User: The target is a Crp-like helix-turn-helix domain-containing protein from Thiotrichales, and the binder is an 86-residue minibinder.
Target sequence: MLPALGQGSSTPQEKRLRSLFRELAAQDQASLLKFAEFLASSATVVVQTPETCPEPVLLARPTTESVVKAIKRLKASYPMLSADKLLSPTSDLMAAHLIKGRPANEIIDELEQVFVEHYQQFKASWGQPL
Starting binder sequence: DDDDDDDEIDEEMEEFFEFLRDWFADVEHKIIRKIKRAPSSKERRRLIRKWKKERKKLRRQARRFSKKGNPKKSKRFREFLKFFRA

Here is the predicted structure of the unmutated complex.
Amino acid sequence: MLPALGQGSSTPQEKRLRSLFRELAAQDQASLLKFAEFLASSATVVVQTPETCPEPVLLARPTTESVVKAIKRLKASYPMLSADKLLSPTSDLMAAHLIKGRPANEIIDELEQVFVEHYQQFKASWGQPL
Amino acid sequence: DDDDDDDEIDEEMEEFFEFLRDWFADVEHKIIRKIKRAPSSKERRRLIRKWKKERKKLRRQARRFSKKGNPKKSKRFREFLKFFRA
């Protein structure tokens, strides 16, 4: 039912897409069409999300490392996590180490827990409709 | 010597601020790219507001370090804190 599906008349989104398409070079127009065809094809098959959740790249924990090096290692191990959500708790734990004098191994253990907890939240939200 | 102990703490604190600066710059580049590619003005404004909030949080964290660090050696931290100026 073409007219009843909302694509039978121009929506604002369709008008904007048409305007943007006209501004693209032909090479980019072809790329946009290919991407749109891919999305349309995938929508009929279905998948709200990719079938597998990204997994962390586990790097060996050194016997001795600074807290800064541990943060760099954990950031590399969890590239799928939002960096803007991790900056504040990471800074708080570094302050606990540098200003309050808590031992590095203790802080690194807590950092690992912070990253694991954020990954579990990421994984739990994987595939949610919203 | 007391100076040696203070220098070690200040050195890790400086390394952390340099790491934060690099991490913040990476996040900033990613969010600016999202803002440029935002599908609507409403989403663009939402992303800009989110970014301003995160900059404010980072600035507060840097000020906490500056206040609790060694004031005699805070010149490096003050110069580094200029990176977080809005």
């Amino acid at each position: 039912m073409l007219p009843a599906l909302g694509q039978g008349s121009s929506t604002p989104q369709e008008k904007r897409l048409r305007s943007l398409f006209r501004e693209l070079a032909a090479q980019d127009q072809a790329s946009l069409l290919k991407f749109a065809e891919f999305l349309a094809s995938s929508a009929t098959v279905v998948v709200q999300t990719p079938e597998t959740c990204p997994e962390p790249v586990l790097l060996a924990r050194p016997t001795t490392e600074s807290v800064v090096k541990a943060i760099k290692r954990l950031k590399a191990s969890y590239p799928m996590l939002s960096a803007d959500k991790l900056l504040s708790p990471t800074s708080d734990l570094m302050a606990a180490h540098l200003i309050k004098g808590r031992p590095a191994n203790e802080i690194i253990d807590e950092l690992e827990q912070v990253f694991v907890e954020h990954y579990q939240q990421f994984k739990a939200s994987w595939g949610q409709p919203l | 010597d007391d100076d040696d102990d203070d220098d070690e703490i200040d050195e890790e604190m400086e390394e952390f601020f340099e790491f934060l600066r690099d991490w913040f710059a990476d996040v900033e580049h990613k969010i600016i790219r999202k803002i440029k590619r935002a599908p609507s003005s409403k989403e663009r404004r939402r992303l800009i507001r989110k970014w301003k909030k995160e900059r404010k949080k980072l600035r507060r964290q840097a000020r906490r370090f500056s206040k609790k660090g060694n004031p005699k050696k805070s010149k490096r931290f003050r110069e580094f804190l200029k990176f977080f100026r809005a």
How does the starting design sit?

Expert: Everything here, poses and outcomes alike, is computed rather than measured, so real binding could differ. In the model, two binder helices lie against the target. On helix 1, W23 packs among target K75, A83, L86, L87 and T90, with V27 beside it on A83, D84 and L87. F16 covers V68 and M94, F19 covers I71 and K72, and M13 rests on L98. E12 hydrogen-bonds to H97, and E15 forms a salt bridge with K72. On helix 2, F65 packs on M94, A95 and I99, K50 pairs with D84, R64 pairs with D92, and Q61 hydrogen-bonds to D92. This is the first current lead.

User: Take the triple mutant F16L/Q61R/F65Y, with one change on helix 1 and two on helix 2. What happens?

Expert: Predicted affinity stays about level, so the lead is unchanged. L16 keeps V68 and M94 and adds V67 and L98. R61 swaps a hydrogen bond to D92 for a salt bridge, and Y65 also hydrogen-bonds to D92 but leaves M94. Meanwhile the pose shifts and K50 loses D84. Gains and losses may cancel, but the three mutations can't be separated.

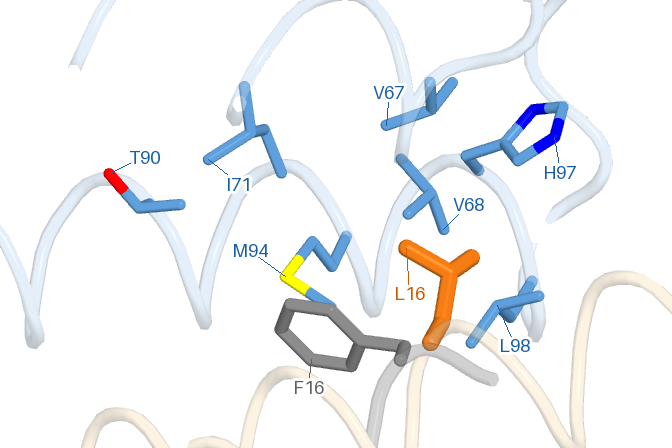
F16L with target residues V67, V68, I71, T90, M94, H97 and L98; old side chain gray, new one orange, target blue. Each close-up shows one of several predicted models, with close polar atoms joined by dashes; a bond that most other predictions lack is treated as absent in the text.

User: And E54R? E54 is on helix 2, at the edge of D84.

Expert: No real change in predicted affinity; the starting design remains the lead. The acidic E54 only grazes the acidic D84, whereas R54 packs on it and hydrogen-bonds to its backbone. But K50's salt bridge with D84 disappears, so one contact with this residue probably replaces another.

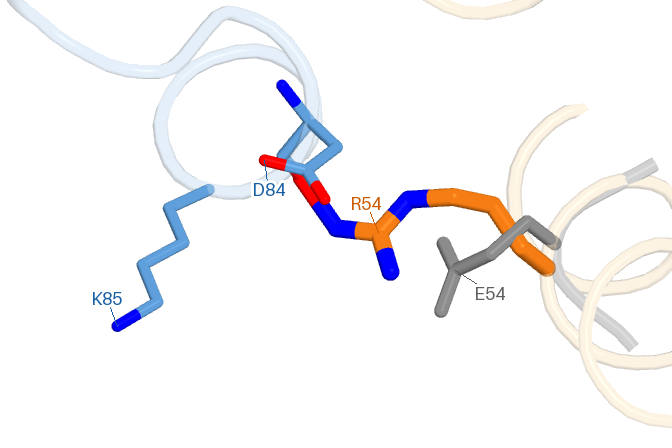
E54R near target D84 and K85, with the old binder laid onto the new pose.

User: What does W23D do, in the middle of helix 1?

Expert: It lowers predicted affinity, and the lead stays put. W23 fills a largely greasy site formed by K75, A83, L86, L87 and T90. The mutant gets no reliable pose, so there are no new contacts to compare. The likely reason is that a small, charged aspartate can't replace that broad aromatic surface.

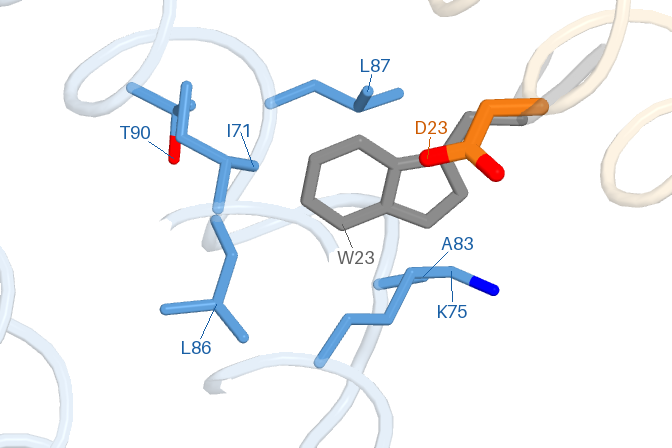
W23D laid onto the earlier design's pose, with target I71, K75, A83, L86, L87 and T90.

User: Back at position 54, how does E54Y compare with the lead?

Expert: Predicted affinity is essentially the same, so Y54 isn't carried forward. It packs on D84 and L87, and the binder's L20 also reaches L87. Against that, W23 loses T90 and K50 again loses D84. The new aromatic contact seems to be offset elsewhere.

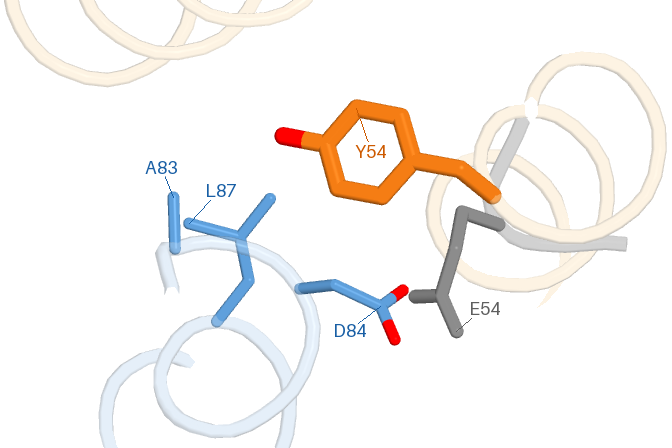
E54Y with target residues A83, D84 and L87.

User: Now K30L, late in helix 1, where the lysine has no steady target contact.

Expert: Predicted affinity rises, and K30L becomes the current lead. L30 itself only brushes A83 and D84. The clearer changes are nearby: W23 trades packing on A83 for a hydrogen bond to its backbone, K34 takes over from K50 in pairing with D84, and Q61 hydrogen-bonds to S91. These may help, though the contacts don't show why leucine brings them about.

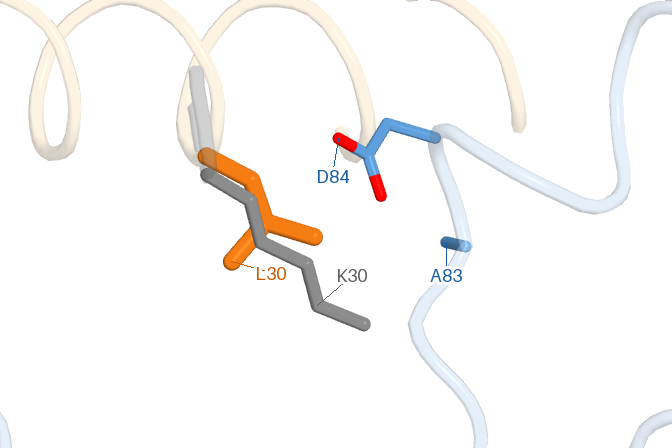
K30L beside target A83 and D84, with the old binder laid onto the new pose.

User: On that lead, what about V27R/R64M/F65Y?

Expert: Predicted affinity drops, so K30L remains the lead. V27 had packed on A83, D84 and L87, R64 on I99, and F65 on M94, A95, L98 and I99. The model can't place the mutant with confidence. Arginine is a long, charged substitute for a compact greasy valine, which may matter, but the blame can't be divided among the three.

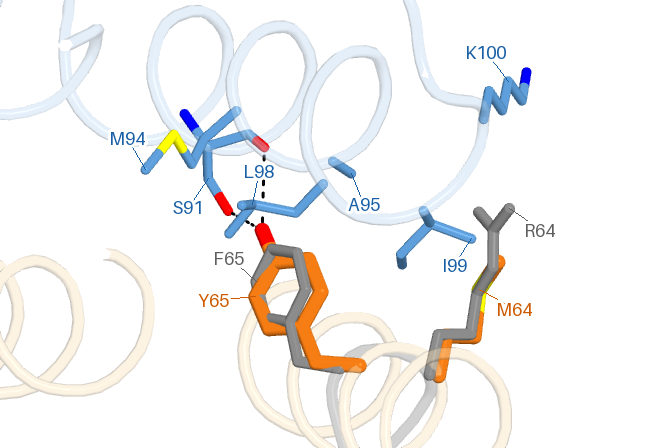
F65Y and R64M with target S91, M94, A95, L98, I99 and K100.

User: Then try position 27 alone: V27L.

Expert: That also costs predicted affinity, and the lead holds. Leucine is still greasy, so polarity isn't the issue. The pose is again too uncertain to give contacts, but the spot against A83, D84 and L87 may have little room for a side chain larger than valine.

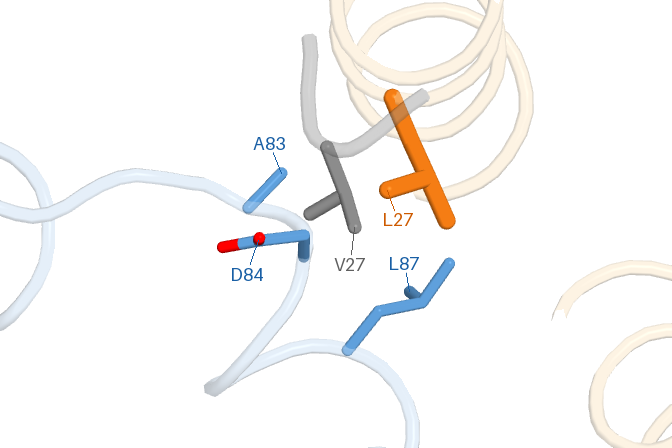
V27L with target residues A83, D84 and L87.

User: How does F24H/V27I/K34F fare, with all three mutations on helix 1?

Expert: Predicted affinity falls sharply, and K30L stays in front. In the lead, F24 grazes L87, V27 packs on A83, D84 and L87, and K34 pairs with D84. Phenylalanine can't form that salt bridge, and histidine is more polar than the residue it replaces. With no trustworthy pose, neither effect can be singled out.

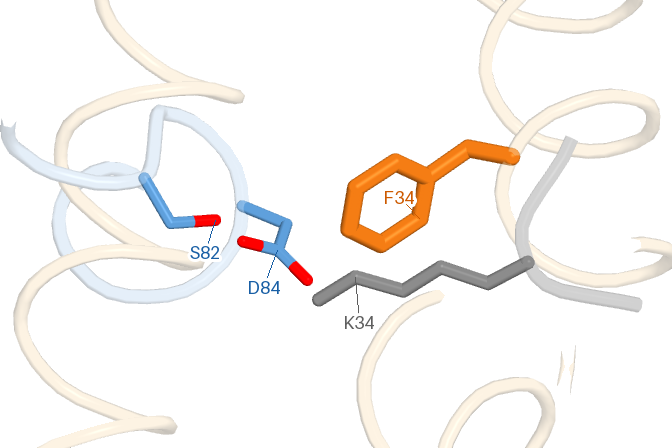
K34F laid onto the earlier design's pose, with target S82 and D84.

User: What if R64, on helix 2, is cut back with R64A?

Expert: Predicted affinity barely moves, so R64 is kept. In this lead the arginine packs on I99, and the much smaller alanine only skims it. That contact probably contributes little here.

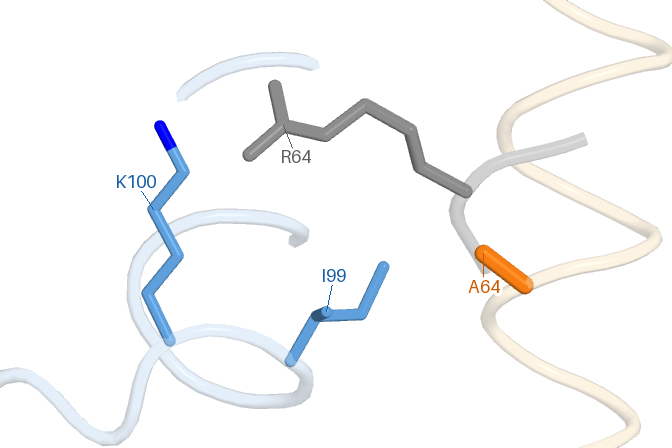
R64A with target I99 and K100.

User: And M13I, near the start of helix 1?

Expert: Another tie in predicted affinity, with no new lead. Both side chains pack on L98, and both are greasy and of similar bulk, which fits the lack of change.

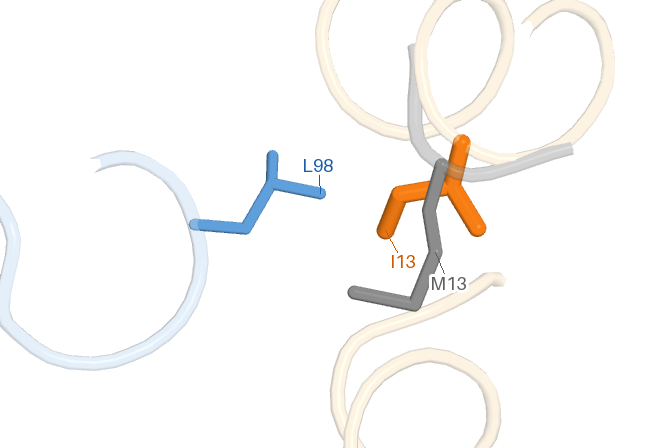
M13I with target L98.

User: Position 16 holds phenylalanine in the lead. What does F16W do?

Expert: It raises predicted affinity and becomes the current lead, on top of K30L. F16 touched V68 and M94; W16 keeps both and adds I71, T90 and S91. E12 also gains a hydrogen bond to V68's backbone and packs on L98, while K68 lets go of L98. The larger aromatic surface is a reasonable explanation.

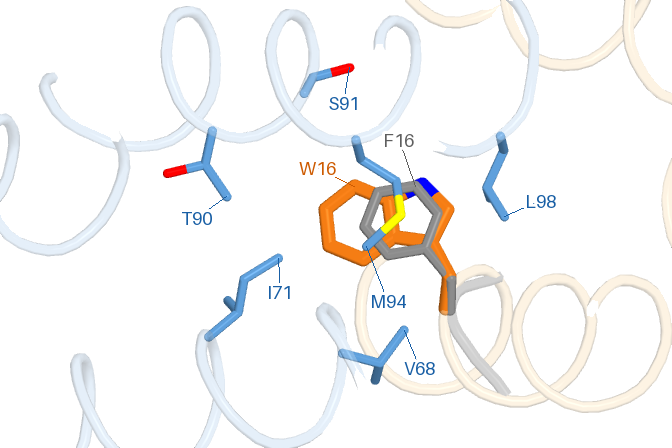
F16W with target V68, I71, T90, S91, M94 and L98.

User: With W16 in place, how does V27I do by itself?

Expert: Worse: predicted affinity falls and the lead stays. Isoleucine packs on the same A83, D84 and L87 as valine did, and the one listed loss is E54's hydrogen bond to S88. The contacts explain little, though a tight fit around valine would suit this result as well as V27L's.

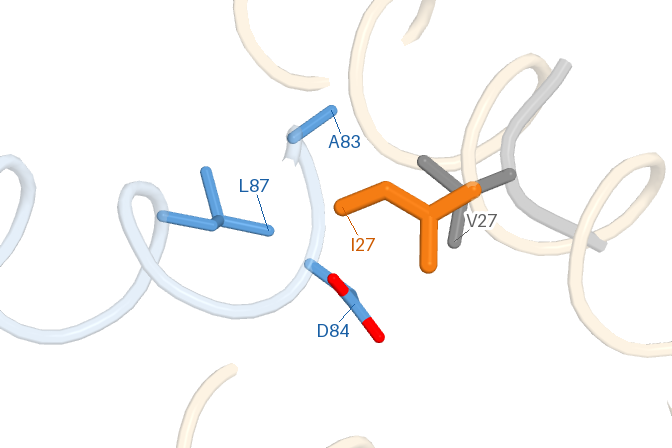
V27I beside target A83, D84 and L87, with the old binder laid onto the new pose.

User: Next, E12T/W16L/E54K.

Expert: Predicted affinity takes a large fall, so nothing is carried forward. E12 had hydrogen-bonded to H97 and to the backbone of V67 and V68, W16 had covered V68, I71, T90, S91 and M94, and E54 had hydrogen-bonded to S88. Threonine is shorter and uncharged, and leucine lacks tryptophan's breadth. Either could hurt, but the mutant has no dependable pose and the mutations came together.

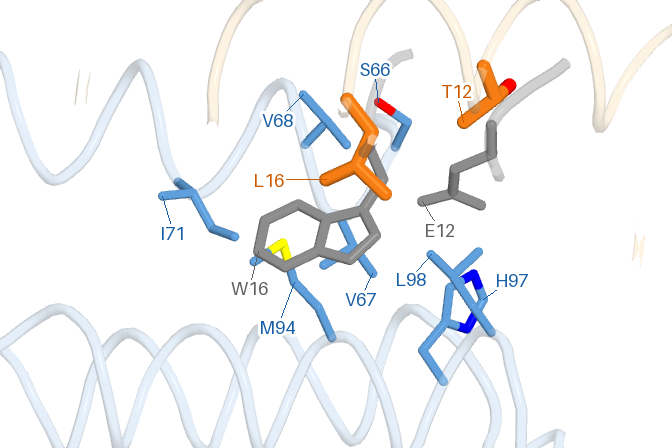
W16L and E12T with target S66, V67, V68, I71, M94, H97 and L98.

User: And E14L/W16L/V27I, all on helix 1?

Expert: Again a steep drop in predicted affinity, with the lead unchanged. E14 has no steady target contact to lose. V27I lowers the prediction by itself, and W16L gives up aromatic surface, so both are plausible contributors. No confident pose is available to settle their shares.

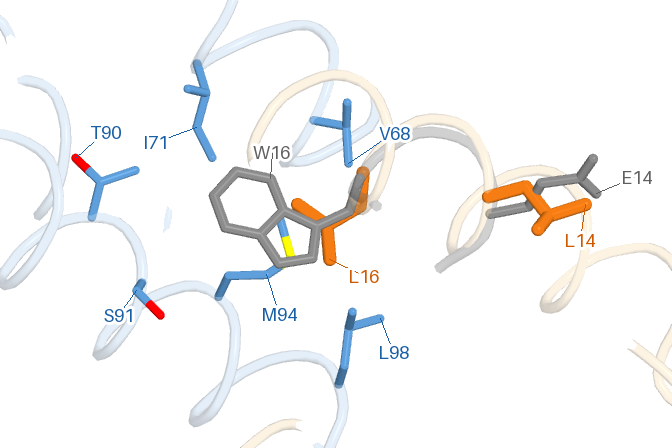
W16L and E14L laid onto the earlier design's pose, with target V68, I71, T90, S91, M94 and L98.

User: What about L20Q/I31W/K34L, also on helix 1?

Expert: Predicted affinity rises greatly, and this triple joins K30L and F16W in the current lead. Yet the mutated residues do little at the surface: Q20 grazes S91 where L20 grazed L87, W31 brushes D84 just as I31 did, and L34 gives up K34's salt bridge with D84. Elsewhere, W16 gains L98, F24 packs on L87 and L58 on S88, while E54 and Q61 lose hydrogen bonds and K57 loses a salt bridge. The contacts don't account for so large a gain, and no single mutation can claim it.

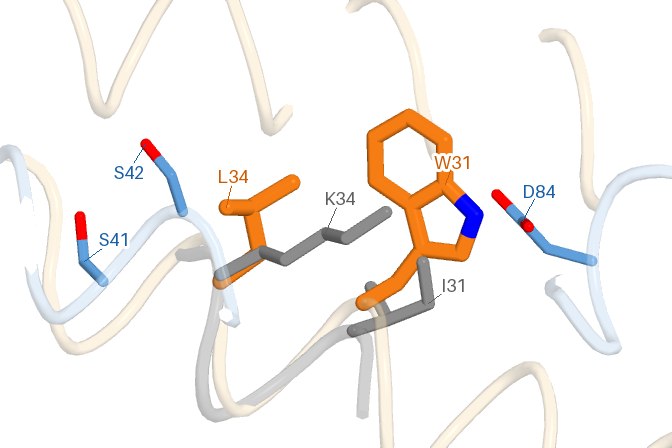
K34L and I31W with target S41, S42 and D84, the old binder laid onto the new pose.

User: And D5R, in the loop before helix 1?

Expert: Predicted affinity is unchanged, so D5 stays. Neither the aspartate nor the arginine makes a steady target contact, so even reversing the charge has little to act on.

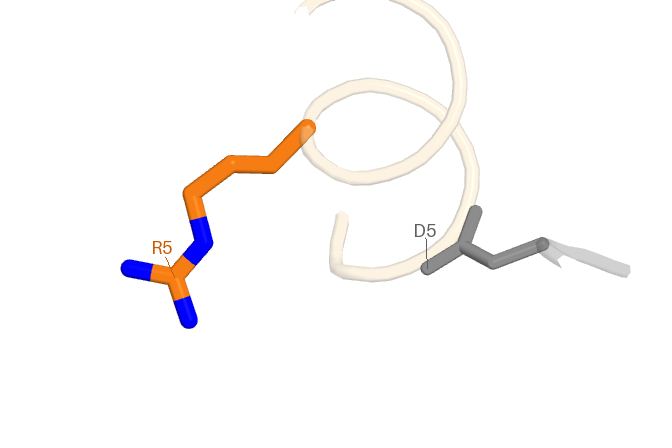
D5R with the old binder laid onto the new pose; no target residue is close enough to be drawn.

User: Which design ends up best, and what does this target want from a binder?

Expert: The best design carries F16W, L20Q, K30L, I31W and K34L, and its predicted affinity is far above the starting design's.
Final binder sequence: DDDDDDDEIDEEMEEWFEFQRDWFADVEHLWIRLIKRAPSSKERRRLIRKWKKERKKLRRQARRFSKKGNPKKSKRFREFLKFFRA

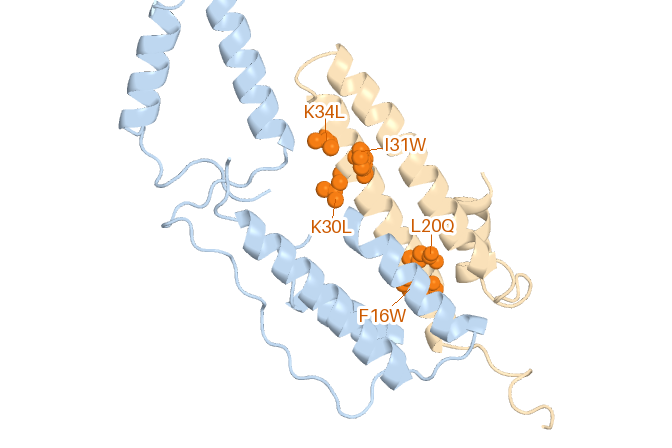
The whole final complex, target pale blue and binder pale orange, with side chains that differ from the start as orange spheres.

User: So what are the lessons?

Expert: The predictions favor a greasy, aromatic-rich helix 1. W23 is central, packing on I71, K75, L86, L87 and T90 and hydrogen-bonding to A83's backbone; aspartate there is costly. Position 16 favors tryptophan over phenylalanine, against V68, S91, M94 and L98. Leucine there appears only in combinations, so its own cost is unknown. Position 27 wants valine: leucine and isoleucine each lower the prediction alone.

Around this core, acids suit the upper edge, where E12 hydrogen-bonds to H97 and the backbone of V67 and V68, and E15 pairs with K69 and K72. Position 13 accepts methionine or isoleucine against L98. F19, on I71, K72 and K75, is untested.

On helix 2, F65 covers M94, A95, L98 and I99, though tyrosine was tried only alongside other mutations. K57, Q61 and R64 offer polar contacts to S88, S91 and D92, but alanine at 64 was tolerated in an earlier lead. Position 54 accepts arginine or tyrosine without gain, and a salt bridge to D84 looks dispensable.

Leucine at 30 helps by itself, while Q20, W31 and L34 are supported only as a set. Avoid charge in the W23 site and extra bulk at 27, and expect little from changes that never reach the target, such as D5R, though the gain from that set shows contacts don't tell the whole story.